# Editing a minibinder against a TNase-like domain-containing protein

The target is a TNase-like domain-containing protein from Bacteroidota.

Target sequence: MRNFTYIFLFALLSLGWINKENTIQSATIFGKVIGIKDGDTIEILYNGKPLKIRLAHIDCPEIKGSQPFGRAAKEYVSDQCFGHLVNIHHNNEYDRNKRLIGEVINQKGININKALVSVGLAWHYKKYSTDADYAKLEESARMQQIGVWSEPAPVAPWEWRKPVGKKVGESKYEE

Starting binder sequence: SLTRREIFENIKRKVLKYIRNAKAFLAEVIASGDDSEDAKAVKKSLREKIKDNEEDLKAQKEYYLGPNASDDDQ

Backbone model:
Amino acid sequence: MRNFTYIFLFALLSLGWINKENTIQSATIFGKVIGIKDGDTIEILYNGKPLKIRLAHIDCPEIKGSQPFGRAAKEYVSDQCFGHLVNIHHNNEYDRNKRLIGEVINQKGININKALVSVGLAWHYKKYSTDADYAKLEESARMQQIGVWSEPAPVAPWEWRKPVGKKVGESKYEE
Amino acid sequence: SLTRREIFENIKRKVLKYIRNAKAFLAEVIASGDDSEDAKAVKKSLREKIKDNEEDLKAQKEYYLGPNASDDDQ
Repeated sequence: MRNFTYIFLFALLSLGWINKENTIQSATIFGKVIGIKDGDTIEILYNGKPLKIRLAHIDCPEIKGSQPFGRAAKEYVSDQCFGHLVNIHHNNEYDRNKRLIGEVINQKGININKALVSVGLAWHYKKYSTDADYAKLEESARMQQIGVWSEPAPVAPWEWRKPVGKKVGESKYEE
Repeated sequence: SLTRREIFENIKRKVLKYIRNAKAFLAEVIASGDDSEDAKAVKKSLREKIKDNEEDLKAQKEYYLGPNASDDDQ
């Protein structure tokens, strides 16, 4: 009885409401973490199948090419979630490498994406994210000079991936 | 400030914890008897992660302790 009423109301309003909400429709999945590739890529077991997760909003230092703090970022993520169930908050977006883009919430309720930025183990990836909370967390880490911000001229991961001689460091205190 | 050995021992402890947990999970999947393509993919993924971390630990030992640090492997 109750469910039929909601179903009919949903159907009548679905085109308008779904269009507005489908722009930013978040969903949640659960899975046990079975692998840590680096600070911004993990693998979970979802429906009996490996699913790669790209941590949304952030970019961690590169392990390939030995970028400073790349290993520290991977170790932080591993300590927070490897072998445990996590919640993935996502907007059903995949990158070209078939990784689900999402925020990873561990059993303690810690948003690992935000925690990485807070401790200076990841950048807020402004090319792909305008989230104000991540911007504030990065600014705070820069001002405290922690993690990557303890380096005199930190090089962002998207700069680090450029060919040798093209990498550009940045100020600890960006606008 | 930490010595080179202290830094390596911290890495070793964390990497061995990861390897132990991954090996335990791999053993669970094997014992389940699940021969599906999904189970094969999970086993492959776990074996790759274990191998990568074992190789990494060897590299970190050499970097921090040098190539002749056999006693420190104990």

Nothing here is measured in a lab: every structure and outcome is a computed prediction.

## The target's strands and neighbouring helix

The starting design serves as the template, meaning the best design so far. In helix 2, binder A41 rests against target P50. Does A to E at position 41 increase predicted binding, decrease it, or leave it unchanged?

It decreases it sharply, so the template stays. The model cannot place this candidate with confidence. A larger, charged side chain may be awkward in this setting, but the contacts do not establish a cause.

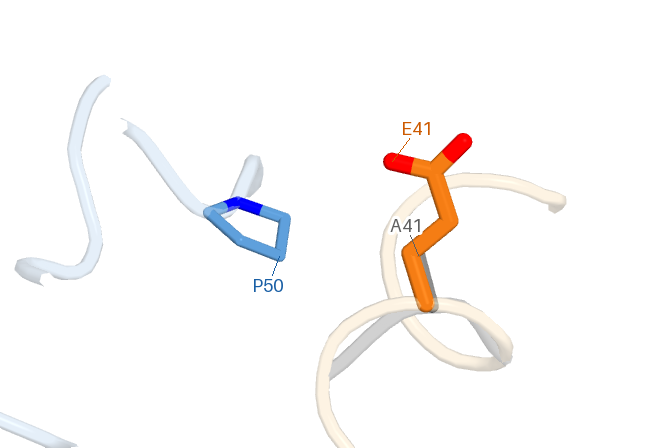
A to E at position 41 beside target P50, with the old side chain gray, the new one orange and target residues blue. Only one of the repeated predictions is pictured each time, with dashes for its possible hydrogen bonds; the discussion ignores those that don't recur across predictions.

Binder Y18, in helix 1, hydrogen-bonds to the backbone of target I36 and lies against I36 and F82. Compared with the template, does Y to N at position 18 improve predicted binding?

No, it declines, and the docking becomes uncertain. Asparagine can hydrogen-bond, but it probably lacks the reach and broad ring that let tyrosine cover these hydrophobic residues.

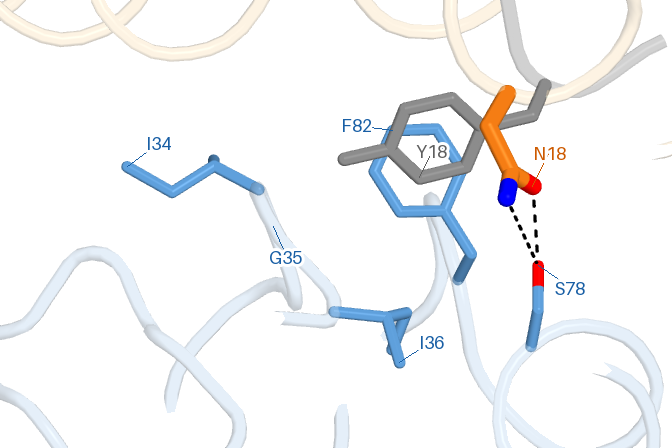
Y to N at position 18, near target I36, S78 and F82.

In helix 2, binder D56 forms a salt bridge with target R71, and Q60 leans on the same arginine. One candidate combines D to R at position 56 with Q to R at position 60. Does it retain, exceed or fall short of the template's predicted binding?

It falls far short, with no reliable bound arrangement. Losing the salt bridge and crowding positive charge around R71 is a plausible cause, though the two edits cannot be judged separately.

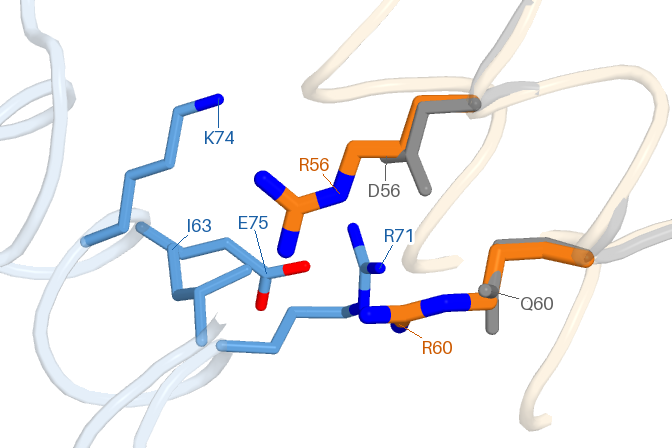
D to R at position 56 and Q to R at position 60, overlaid on the template's pose near target R71, K74 and E75.

Binder K14, in helix 1, only grazes target E75 and D79. With K to A at position 14, would the model call the binder stronger or weaker?

Weaker, and its placement is unsure. Charges attract across a gap, so lysine may help near these acidic residues even with little direct contact.

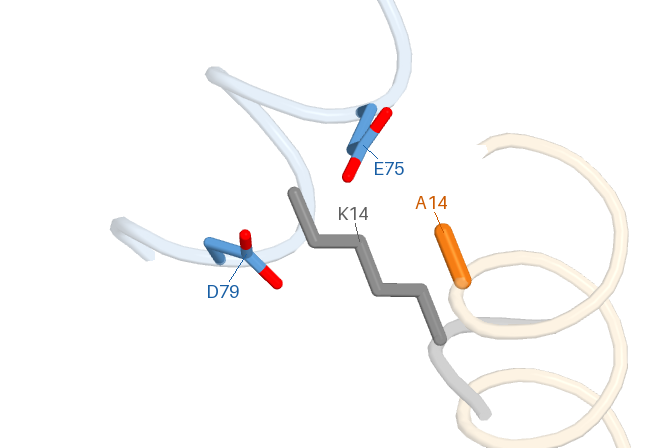
K to A at position 14, opposite target E75 and D79.

## Around the target's P50, F82 and R71

Binder V42, in helix 2, nestles against target L45 and P50. Would V to I at position 42 make a stronger or weaker candidate in the prediction?

Much weaker, it seems, and no dependable complex emerges. Isoleucine is just one carbon larger, which suggests a snug site where size matters as well as hydrophobicity.

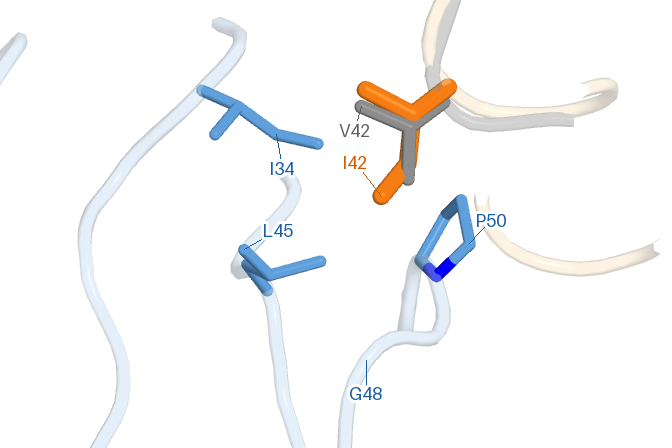
V to I at position 42, overlaid on the template's pose near target I34, L45 and P50.

Binder A22, in helix 1, lightly brushes target F82. How would you classify the effect of A to G at position 22 on predicted binding?

It is greatly decreased, and the binding position is unresolved. So faint a contact hardly explains the drop. Glycine's flexibility may instead unsettle the helix that presents Y18 and its neighbours.

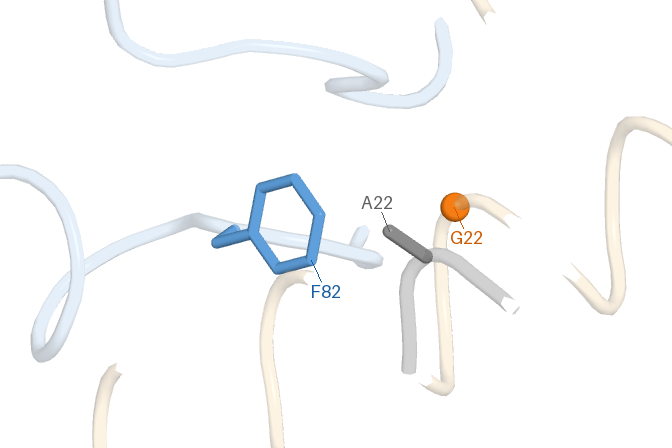
A to G at position 22, beside target F82.

Binder Q60 lies against target R71. Is predicted binding any better than the template's after Q to S at position 60?

No, it declines steeply, leaving no trustworthy fit. Serine is probably too short to reach the arginine, and it favors helices less than glutamine does.

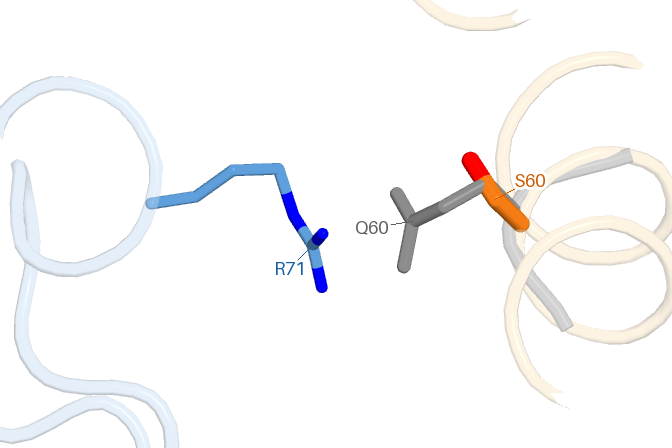
Q to S at position 60, overlaid on the template's pose near target R71.

Binder D56 supplies the negative charge that pairs with target R71. Does D to W at position 56 match, exceed or fall short of the template's modelled binding?

It falls well short, and the model settles on no convincing arrangement. Tryptophan can stack against arginine, but here that seems a poor substitute for a salt bridge. Both candidates that remove this aspartate fare badly, consistent with a need for its charge.

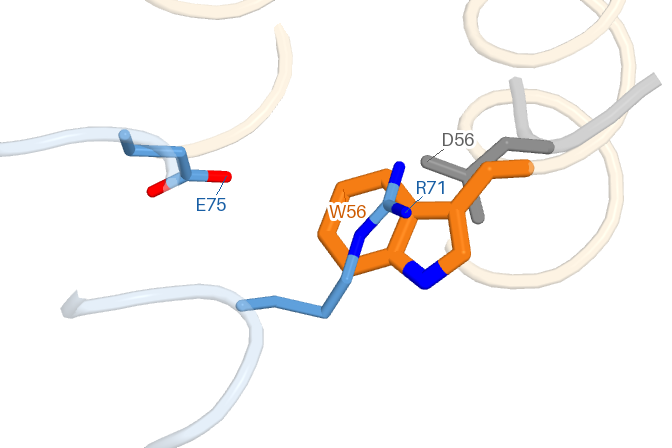
D to W at position 56, near target R71 and E75.

## The face of binder helix 1

Binder F25, in helix 1, contacts target I34, while Q60 in helix 2 contacts R71. If F to Y at position 25 and Q to M at position 60 are made together, is the predicted binder stronger or weaker?

Far weaker, with its location on the target in doubt. The added hydroxyl may suit hydrophobic I34 poorly, or methionine may lack a useful polar tip beside R71. Either edit, or both, could be responsible.

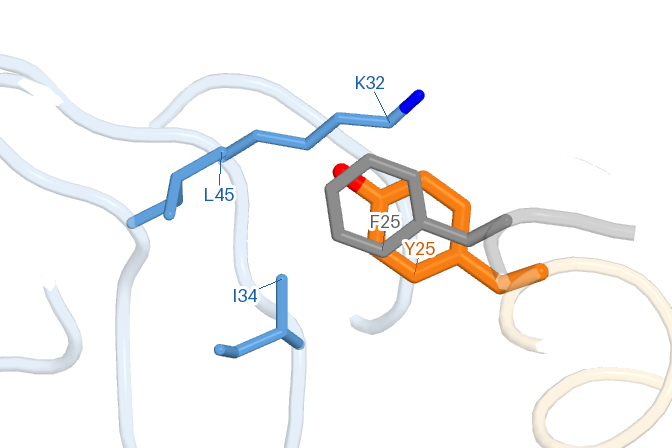
F to Y at position 25, near target K32, I34 and L45.

Binder K14 sits just within reach of target E75 and D79. Would K to L at position 14 give a stronger or weaker candidate for predicted binding?

Weaker, it seems, and it cannot be confidently docked. Leucine supplies bulk that alanine lacks, yet both lose ground. The missing positive charge is the likeliest shared cause.

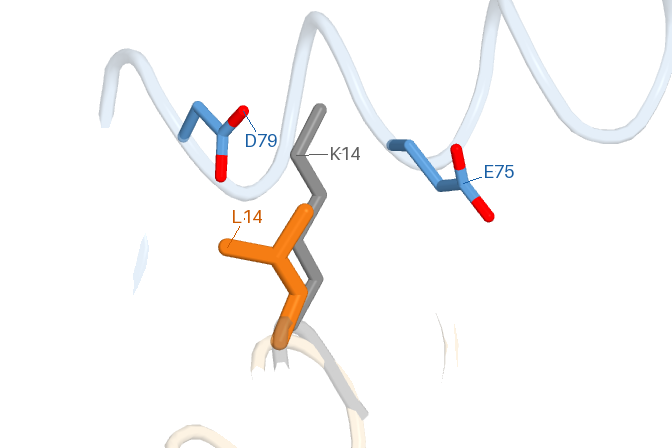
K to L at position 14, overlaid on the template's pose opposite target E75 and D79.

Binder Y18 lies across target I36 and F82 and hydrogen-bonds to the I36 backbone. Is computed binding increased, decreased or unchanged by Y to I at position 18?

It is heavily decreased, with no reliable pose. Neither polar asparagine nor hydrophobic isoleucine replaces tyrosine, which suggests the site favors a long aromatic side chain with a hydrogen-bonding tip.

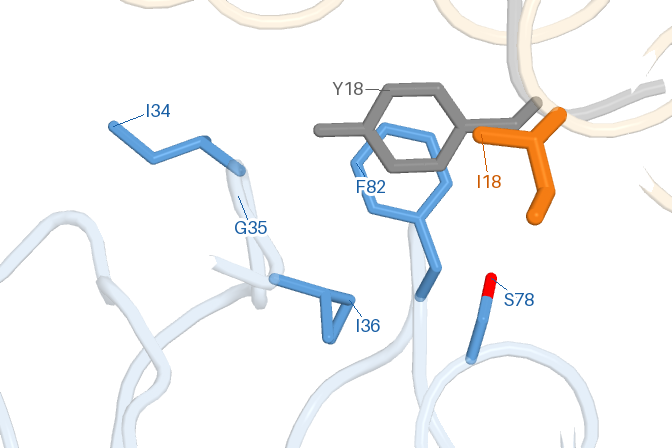
Y to I at position 18, near target I36, S78 and F82.

Binder F25 rests its ring on target I34. Does F to I at position 25, made alone, improve predicted binding over the template?

Yes, it improves, and this candidate becomes the template. I25 keeps the contact with I34 and also touches target F82. A compact, branched hydrophobic side chain may let the helix settle more closely onto this patch.

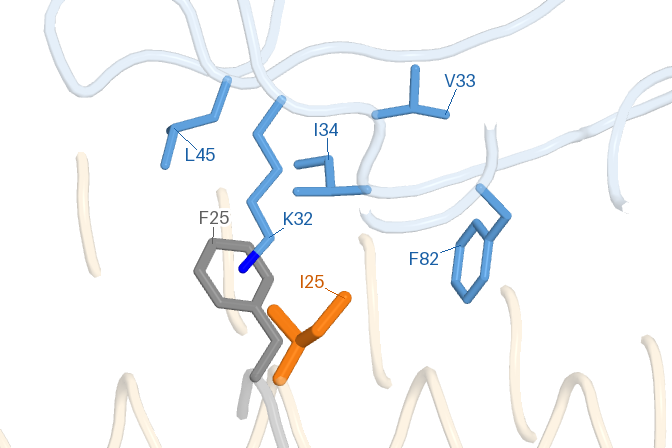
F to I at position 25, near target I34, L45 and F82.

## From the target's F82 to E43 and P50

On the template carrying I25, binder N21 in helix 1 touches target F82, and A41 in helix 2 touches P50. With N to R at position 21 and A to E at position 41, does the candidate retain, exceed or fall short of the template's predicted binding?

It exceeds it, and both edits carry forward. R21 still meets F82 and E41 still meets P50, so the contacts offer little explanation. Arginine's long chain may cover the aromatic ring better, but neither edit is tested alone on this template. E41 fares badly in the starting design, so its effect may depend on the surrounding sequence.

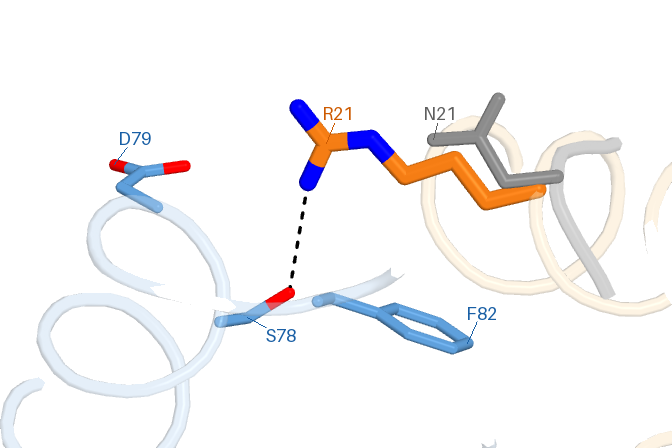
N to R at position 21, near target S78, D79 and F82.

Binder S45, in helix 2, hydrogen-bonds to target E43. Would you expect S to R at position 45 to yield a stronger or weaker predicted binder?

Weaker, so the template stays. R45 forms a salt bridge with E43 and touches P50, but it also comes close to the target's positively charged K52. Elsewhere, binder K49 gains contact with target I34, while binder N53 loses a hydrogen bond to target K74. The repulsion and the lost bond probably outweigh the gains.

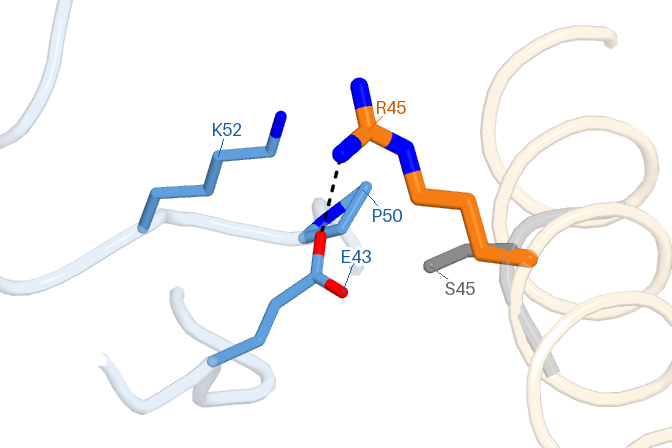
S to R at position 45, among target E43, P50 and K52.

Binder K49, in helix 2, lies against target G35 and E43 and forms a salt bridge with E43. Would K to Y at position 49 make a stronger or weaker candidate in the prediction?

Much stronger, it seems, and it becomes the template. Y49 gives up the salt bridge, lies across target G35, I36 and F82, and hydrogen-bonds to S78. Binder Y18 leaves I36 and F82 to rest on target E75 and hydrogen-bond to its backbone, while binder K14 gains contact with D79. The new ring probably fills the space over the glycine, letting helix 1 engage the target's acidic helix more fully.

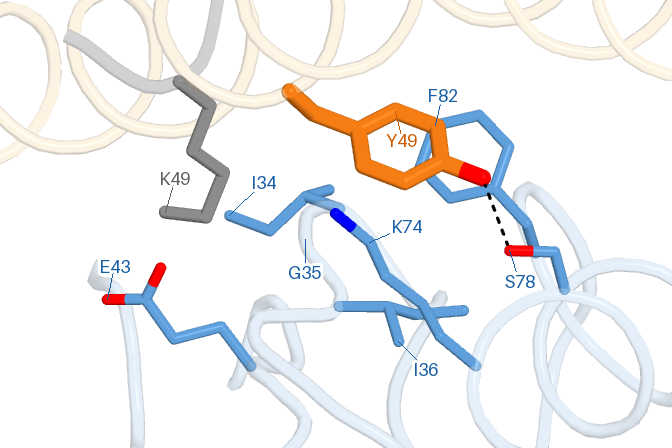
K to Y at position 49, near target G35, I36, E43, S78 and F82.

## What this target wants from a binder

The best design carries R21, I25, E41 and Y49. It is predicted to bind far better than the start, with a confidently modelled interface.

Final binder sequence: SLTRREIFENIKRKVLKYIRRAKAILAEVIASGDDSEDAKEVKKSLREYIKDNEEDLKAQKEYYLGPNASDDDQ

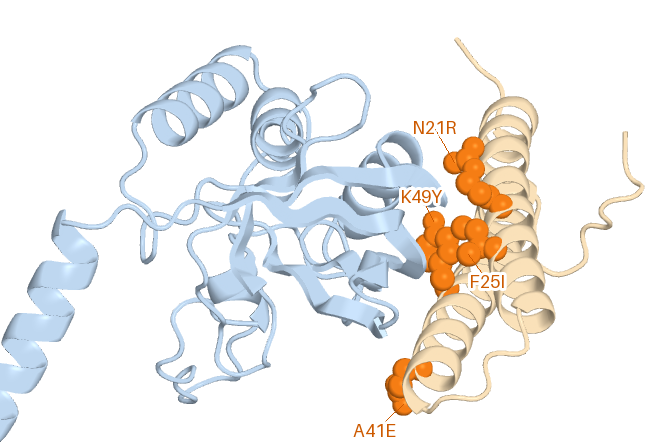
The final complex, with the target pale blue, the binder pale orange and side chains that differ from the start as orange spheres.

The predictions favor covering the target's I34, G35, I36 and F82 with well-fitted hydrophobic surface. Binder Y49 supplies a ring and a hydrogen bond to target S78, while binder V42 and L46 contact I34, and A22 and R21 contact F82. R21 also hydrogen-bonds to target H84 and the F82 backbone. Isoleucine is favored over phenylalanine at binder position 25, although it makes no clear target contact in the final model.

Along the target's helix, the predictions favor complementary charges. Binder K14 pairs with target E75 and D79, K17 with D79, D52 with K74, and D56 with R71, though positions 17 and 52 are never varied. Binder Y18 lies along E75, S78 and D79, with hydrogen bonds at E75 and D79, and I11 and Q60 flank R71. On the strands, small, polar S45 suits target E43, and binder E48 pairs with target K37.

The predictions discourage removing the charge at binder positions 14 or 56, the tyrosine at 18 or the glutamine at 60. They also disfavor glycine at 22, extra bulk at 42, and arginine at 45, where a new salt bridge comes with a like charge nearby.